Antibody side chains against a peptidase U32 surface

A phenylalanine, set in a loop between a glycine and a lysine, was the landmark of this site on peptidase U32 from the Microgenomates group. The binder was an antibody Fv. All structures and binding outcomes here were computed, not measured.

Target sequence, possibly a single domain: MFKIGTVSKYYEKTGVSIVTLISDLSINDSIRVMDRLKDSIQPKIEYIQIGFKKVSFAPKGETVAIKFDEQIKEGSEIFRG

Starting Fv: VH: QVQLVQSGAEVKKPGSSVKVSCKASGGSIRSRTISWVRQAPGQGLEWMGWIFPLDGDTNYAQKFQGRVIITADESSNTAYMELNSLKSEDTAVYYCAKYQYLYSDYSGHLGIAYLDIWGQGTMVTVSS VL: DIVLTQTPLSLPVSLGDQASISCRSSQSLLDSDGDTFLHWYLQKPGQSPKLLIYKVSNRQSGVPDRFSGSGSGTDFTLKISRVEAEDLGVYFCSQTTEGGIITFGAGTKLELK

In silico complex, binder last:
């Protein structure tokens, strides 16, 4: 597993996670999200957003908004799997 | 710490074109939206358009649609603004500037950016 | 299109005065998420504009606390509690739409009497 970042903020109403990327992220990457209790899910990415642009690819170092198809716990770690 | 350095002043005749460059250092512009803003002498600021270099997408102010072309070259880390069919009222200082993104406090939807890093400006004079 | 109207266009002051600058929007800037993306820039003579206040009332790093922003909806105000020489220049209010389109007010020139 290769760490992509940590969910710094989660918005339940919209399903949006804010993540500062420590690795590149592509919309088609296989993703694992692990909470503090080591429980994990493999959600699909609905979209990645840099600023006001929805993108298929986001470079390392960006803070992005990611919408997953499942609920995410704030503080979860995101991995490419 | 991105810094934006623009090309030098230009004197142009009406009907010609100008292309101003905006070279970034201290960071890549690849995933940063770059805007162009102009200021006629003694006047206010006027937004011209932006480019998102990662996908090449642009958005132009209606006033400049059809006359402005904004491009970016990732390999040289440089954005360009070309303004065609110049008139005397196009005499202005032309700035490039980088957006800073803000996410909504309430929803996480994209907060709209402000311009945090500006180039030094390029004077373009259009005269006969 | 959104129009931002600044008043006054010229504001003569003495050093130490309180200054107040108004920005009025032709339509509400309160978005559906409850955010308001109204910003203030200062352009000192011979310089590029610099961000001063973002999202109505948030001071950018390095901006002195004598600057404060307030307002909601269509009416916004920038206040300087005690004008210093370094504060002279032209102040622009600005808003940015969801698609990154920027509107600027016409500017308010803060200048010595």
């Amino acid at each position: 597993m290769f760490k992509i970042g940590t969910v710094s903020k989660y918005y339940e109403k919209t399903g949006v996670s804010i993540v500062t990327l420590i690795s590149d992220l592509s919309i088609n990457d296989s993703i694992r999200v692990m909470d503090r209790l080591k429980d994990s899910i493999q959600p699909k990415i609905e979209y990645i957003q840099i600023g006001f642009k929805k993108v298929s690819f986001a470079p390392k170092g960006e803070t992005v908004a990611i919408k997953f198809d499942e609920q995410i716990k704030e503080g979860s770690e995101i991995f490419r799997g | 710490q991105v810094q934006l350095v623009q090309s030098g002043a230009e004197v142009k005749k009406p009907g010609s074109s100008v292309k101003v460059s905006c070279k970034a250092s201290g960071g890549s512009i690849r995933s940063r939206t770059i805007s162009w803003v102009r200021q006629a002498p003694g006047q206010g600021l006027e937004w011209m358009g932006w480019i998102f270099p990662l996908d090449g997408d642009t958005n132009y102010a209606q006033k400049f649609q059809g006359r402005v072309i904004i491009t970016a070259d990732e390999s040289s880390n440089t954005a360009y603004m070309e303004l065609n069919s110049l008139k005397s009222e196009d005499t202005a200082v032309y700035y490039c500037a980088k957006y800073q993104y803000l996410y909504s406090d309430y929803s996480g939807h994209l907060g709209i950016a402000y311009l945090d890093i500006w180039g030094q400006g390029t004077m373009v004079t259009v005269s006969s | 299109d959104i129009v931002l109207t600044q008043t006054p266009l010229s504001l003569p002051v003495s050093l130490g005065d309180q200054a107040s600058i108004s920005c009025r929007s032709s339509q509400s800037l309160l978005d559906s998420d409850g955010d308001t993306f109204l910003h203030w820039y200062l352009q000192k003579p011979g310089q590029s504009p610099k961000l001063l206040i973002y999202k109505v009332s948030n001071r950018q790093s390095g901006v002195p606390d004598r600057f404060s922003g307030s307002g909601s909806g269509t009416d916004f105000t920038l206040k300087i509690s005690r004008v210093e020489a370094e504060d002279l220049g032209v102040y622009f209010c600005s808003q940015t739409t969801e698609g990154g389109i920027i509107t600027f007010g016409a500017g308010t020139k803060l200048e010595l009497k």

Heavy and light chain residues carry the prefixes H: and L:, and target residues carry none. Numbering is sequential along each chain, not an antibody scheme.

The first candidate combined H:D105F, H:Y106F, H:S107E and L:G99N. H:D105 and H:Y106 had grazed Y11, L:G99 had grazed F52, and the H:S107 backbone had hydrogen-bonded to T14. The swaps rendered the binder about equally potent in prediction, so the start remained the working design. H:E107 added a salt bridge with K13, perhaps too exposed to count, and both phenylalanines stayed peripheral.

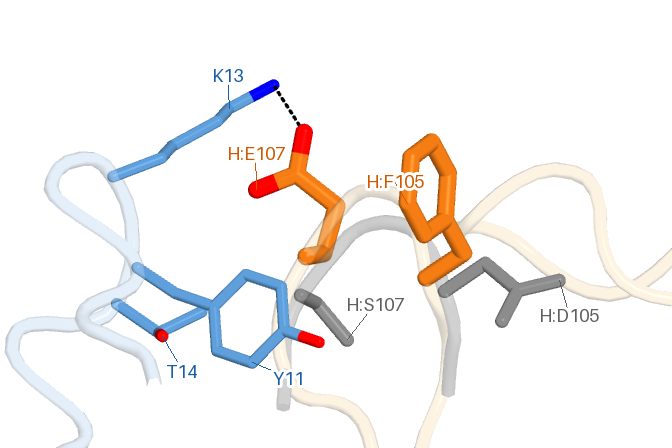
H:S107E and H:D105F near Y11, K13 and T14, with old side chains gray, new ones orange and target residues blue. Dashes in these pictures mark polar contacts in a single prediction; the description keeps to bonds found in a majority of the models.

Next came H:S31E, H:S104L, L:G99I and L:G100L. H:S31, in CDR-H1, had rested against P59 and hydrogen-bonded to E62, the H:S104 backbone had bonded to Y11, and both glycines had brushed F52. The computed guess was that binding weakened, and the swaps were dropped. Although L:L100 reached F52, H:E31 traded the serine's partners for F57, possibly repelled by E62.

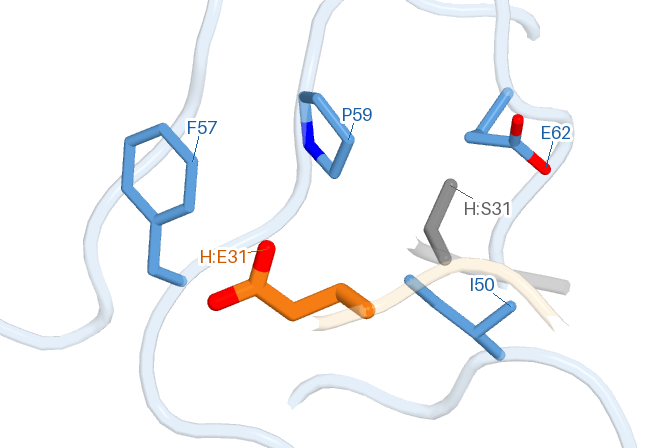
H:S31E with I50, F57, P59 and E62.

H:R32D and H:Y106F replaced an arginine salt-bridged to E62 and a tyrosine skimming Y11. Predicted binding remained comparable, and the working design stood. Neither new residue held a steady contact, which suggested that this salt bridge was dispensable here.

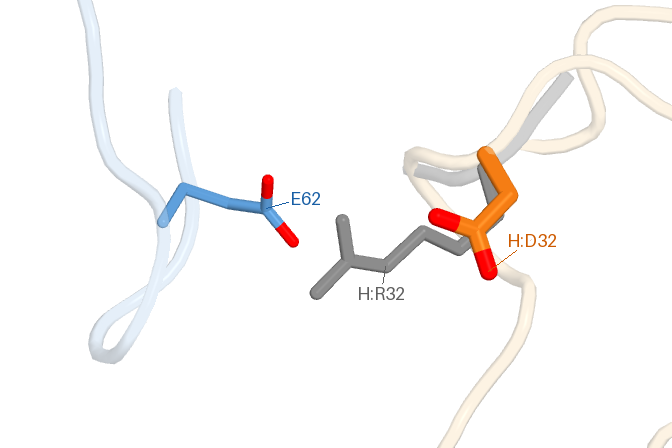
H:R32D beside E62.

H:L54F, H:Y101R, H:Y103R and H:S104T followed. H:L54 had lain against F57, H:Y101 against I50 and G51, and H:S104 beside Y11. H:Y103, in CDR-H3, had covered I18, T63, V64 and A65 while hydrogen-bonding to target backbone. The modelled consequence was much worse binding, and the set was discarded. No reliable pose emerged; putting charges on a largely nonpolar strand surface was a plausible cause.

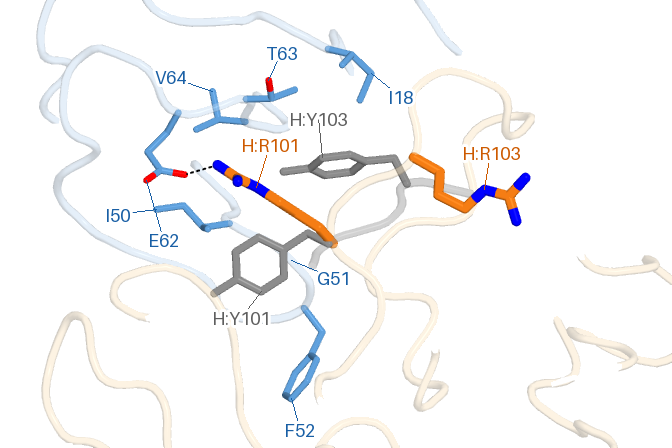
H:Y103R and H:Y101R near I18, I50, G51 and V64.

H:S31R and H:D105A changed the serine at P59 and E62 and the aspartate bordering Y11. Should both be made, the prediction ran, recognition would deteriorate sharply, so neither was kept. The complex could not be placed with confidence. Arginine might have complemented E62, but was perhaps too bulky.

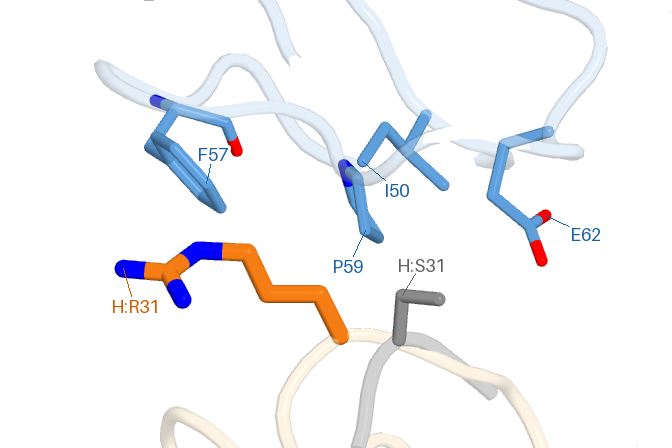
H:S31R with I50, F57, P59 and E62.

H:F52Y and H:Y103W altered the CDR-H2 ring lying on I50, K53 and V55 and the tyrosine over I18 and A65. They rendered the binder less potent in the model and were dropped. H:Y52 lost I50, while H:W103 kept some packing but lost the hydrogen bonds to the Q49 and T63 backbone. Aromatic character alone was apparently insufficient.

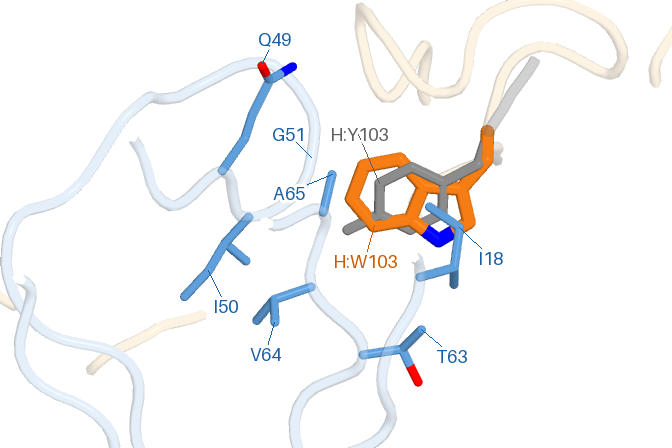
H:Y103W among I18, Q49, T63, V64 and A65.

H:R32K and H:H109N replaced the arginine paired with E62 and a histidine resting on T14. The computed guess was that binding strengthened, and both entered the working design. Lysine preserved the salt bridge, and the asparagine amide hydrogen-bonded to Y47. That bond may have supplied the gain, though neither swap was tested alone.

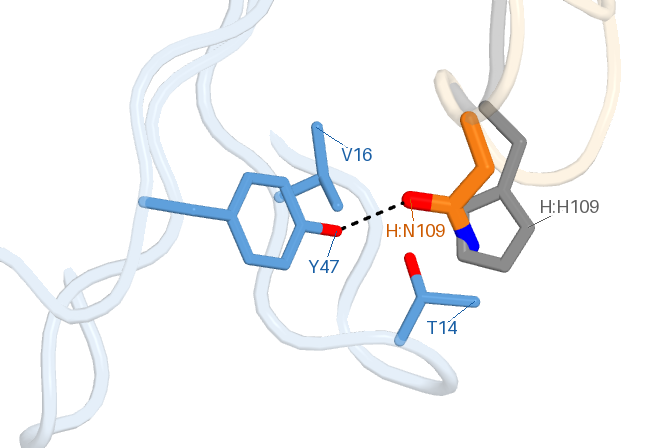
H:H109N with T14, V16 and Y47.

H:S31Y and H:S104H put rings in place of the serine bonded to E62 and the serine now just brushing Y11. Predicted binding deteriorated greatly, and both were rejected. H:Y31 packed on I50, F57 and P59 but gave up E62, while H:F52 lost I50 and H:Y103 its bond to T63. The added bulk seemed to unsettle existing contacts.

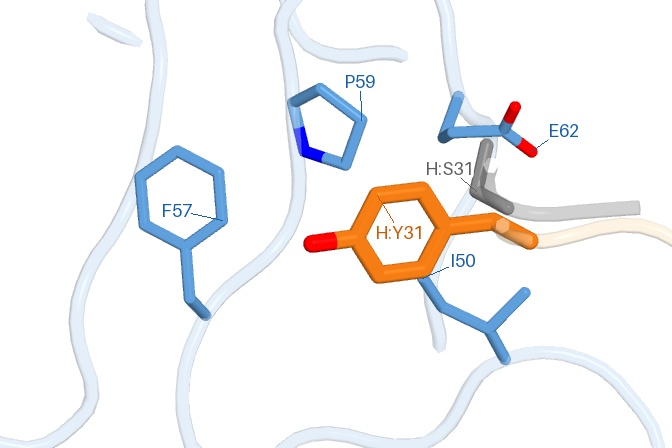
H:S31Y with I50, F57, P59 and E62.

H:D57T and H:Y101W changed an aspartate salt-bridged to K53 and the tyrosine on I50 and G51. For this pair, modelled binding worsened, and neither was retained. Tryptophan kept the same partners, whereas threonine offered K53 only a neutral hydrogen bond, making the lost charge pair the likelier cost.

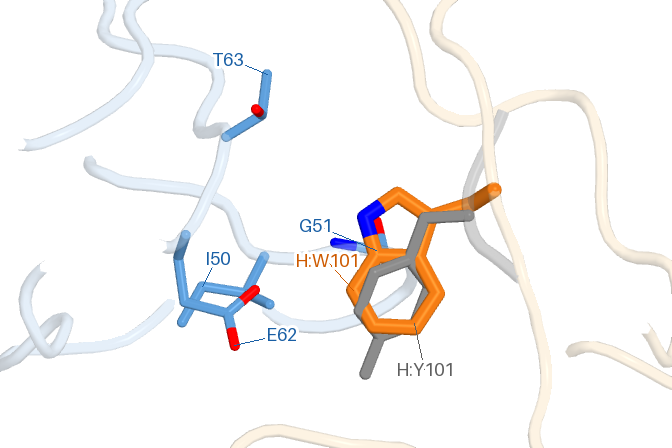
H:Y101W with I50, G51, E62 and T63.

H:K32N, H:L54H, H:Y101L and H:L110Q altered, respectively, the salt bridge to E62, packing on F57, packing on I50 and G51, and a faint touch on Q49 and G51. With these made, recognition was expected to deteriorate severely, and the working design stayed. Without a trustworthy pose, no single swap could be blamed.

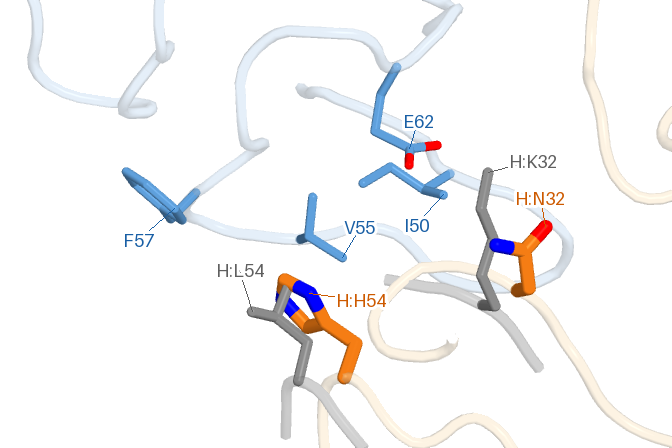
H:L54H and H:K32N near I50, V55, F57 and E62.

H:Q100G, H:D105F, H:Y106E and H:G111V all fell in CDR-H3. H:Q100 had no steady contact, H:D105 and H:Y106 grazed Y11, and H:G111 grazed Q49, G51 and F52. The swaps rendered the binder more potent in prediction and were all carried forward. H:F105 settled onto Y11, V16, I18 and A65, a hydrophobic patch suited to its ring, and bonded to T14 through its backbone. H:V111 covered G51 and F52, and H:Y99 and H:Y101 also gained F52. Since H:D105F had stayed peripheral in the first candidate, its new seat probably depended on other swaps reshaping the loop.

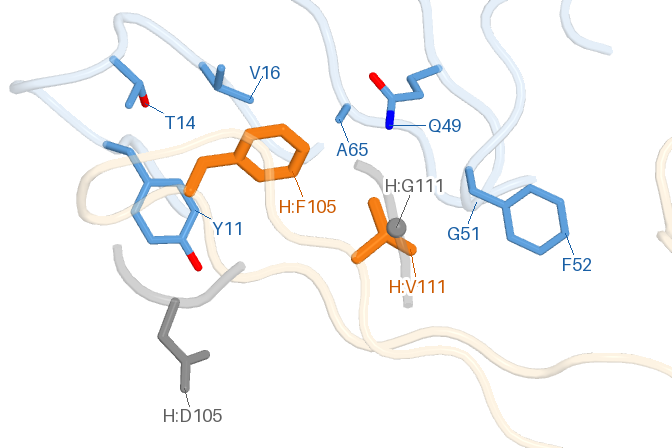
H:D105F and H:G111V near Y11, V16, G51, F52 and A65, with the old binder laid onto the new pose.

H:K32D and H:E106A removed the lysine paired with E62 and a glutamate at the fringe of Y11, K13 and T14. The computed guess was far weaker binding, so both were dropped. The salt bridge vanished, and H:Y103 lost its backbone bond to Y11. Aspartate at H:32 had been tolerated earlier, so either the bridge now mattered more or H:E106 contributed more than its contacts implied.

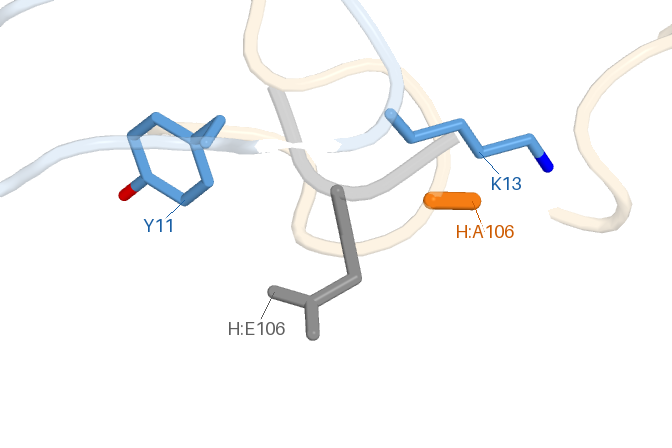
H:E106A beside Y11 and K13.

H:R30Q and H:F52L replaced an arginine skimming F57 and the ring now on K53 and V55. Predicted binding deteriorated steeply, and the pair was set aside. Glutamine still skimmed F57, but leucine lost V55, suggesting that it filled the ring's space poorly.

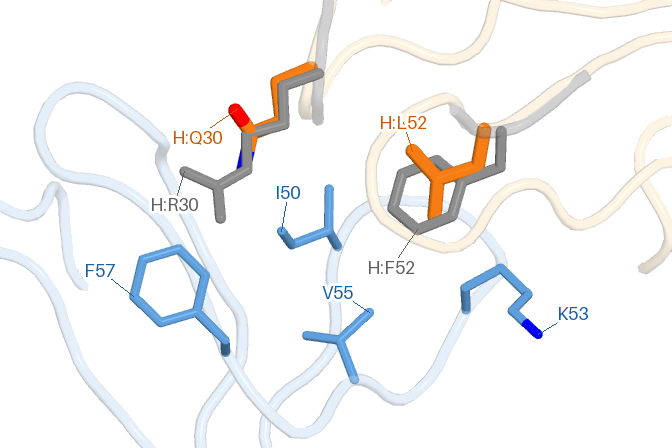
H:F52L and H:R30Q with I50, K53, V55 and F57.

H:L102E and H:S104V changed a leucine without steady target contact and the serine bordering Y11. Here modelled binding improved, and both joined the working design. Neither gained a contact, though H:D57 regained packing on K53. The contacts did not really explain the result.

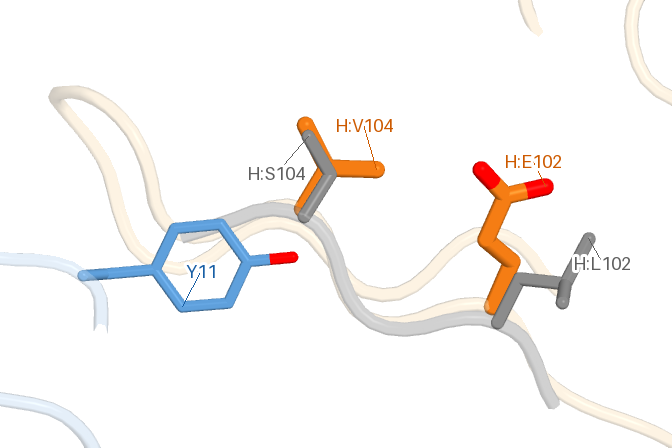
H:S104V and H:L102E with Y11.

H:K32R, H:F105S, H:N109D and L:E98Q came next. The old residues had, in order, paired with E62, covered Y11, V16 and A65, bonded to Y47 and brushed F52. Should these be made, the model indicated, recognition would deteriorate, so none was kept. Arginine retained the salt bridge, but serine held only Y11 and aspartate lost the Y47 bond. Those losses probably outweighed a new bridge from L:D33 to K13.

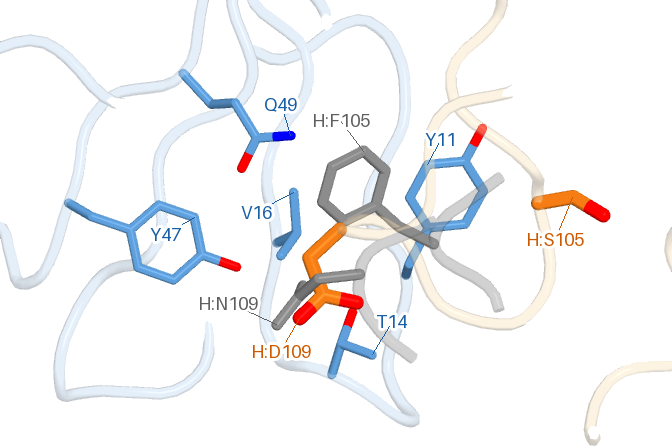
H:F105S and H:N109D near Y11, V16 and Y47, with the old binder laid onto the new pose.

H:S31K and H:Y103M replaced the serine at P59 and E62 and the tyrosine now packed on I18, G51 and A65, with bonds to the G51 and T63 backbone. They rendered the binder far less potent in prediction and were rejected. No dependable pose formed. Lysine may have been too long, and methionine lacked both ring and hydroxyl.

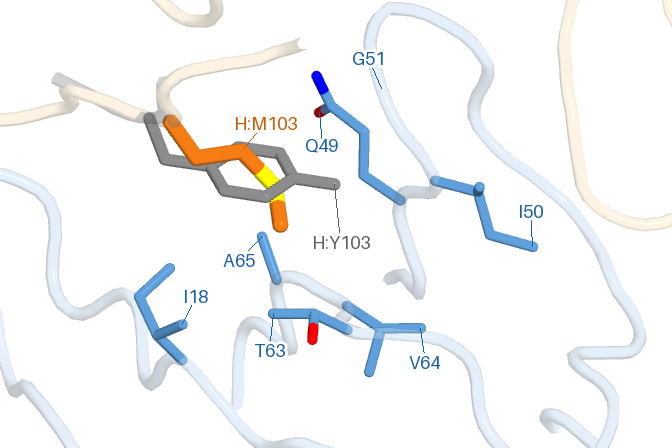
H:Y103M among I18, G51, T63 and A65.

The best design overall carried H:R32K, H:Q100G, H:L102E, H:S104V, H:D105F, H:Y106E, H:H109N and H:G111V. It had a confidently modelled interface and was predicted to bind far better than the start.

Final Fv: VH: QVQLVQSGAEVKKPGSSVKVSCKASGGSIRSKTISWVRQAPGQGLEWMGWIFPLDGDTNYAQKFQGRVIITADESSNTAYMELNSLKSEDTAVYYCAKYGYEYVFESGNLVIAYLDIWGQGTMVTVSS VL: DIVLTQTPLSLPVSLGDQASISCRSSQSLLDSDGDTFLHWYLQKPGQSPKLLIYKVSNRQSGVPDRFSGSGSGTDFTLKISRVEAEDLGVYFCSQTTEGGIITFGAGTKLELK

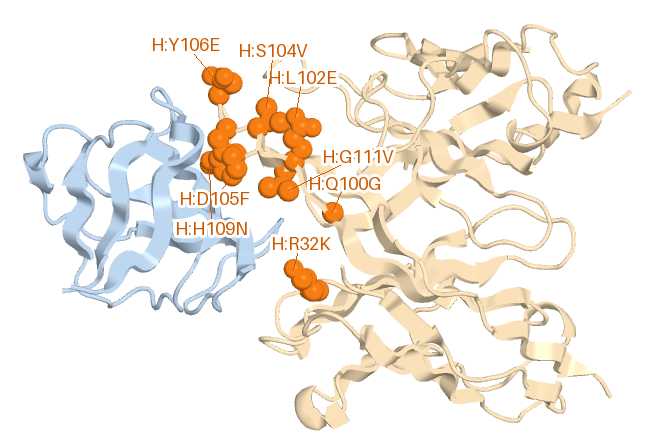
The final complex, with target pale blue, binder pale orange and changed side chains as orange spheres.

The predictions favored a heavy-chain interface built on close packing. Tyrosine at H:103 and phenylalanine at H:105 covered the strand surface around Y11, V16, I18 and A65. The target's G51 and F52 were enclosed by aromatics at H:50, H:99 and H:101 and valine at H:111, while H:F52 lay on I50, K53 and V55 and H:L54 on F57. The favored polar partners were aspartates at H:55 and H:57 for K53, asparagine at H:109 for Y47, and a small serine at H:31 for E62, with lysine beside it at H:32.

Every candidate that enlarged H:31 or replaced H:F52, H:Y101 or H:Y103 fared worse. Because swaps always came in groups, these were patterns rather than isolated effects, but the predictions favored leaving those residues intact and avoiding new charge on the nonpolar strand surface.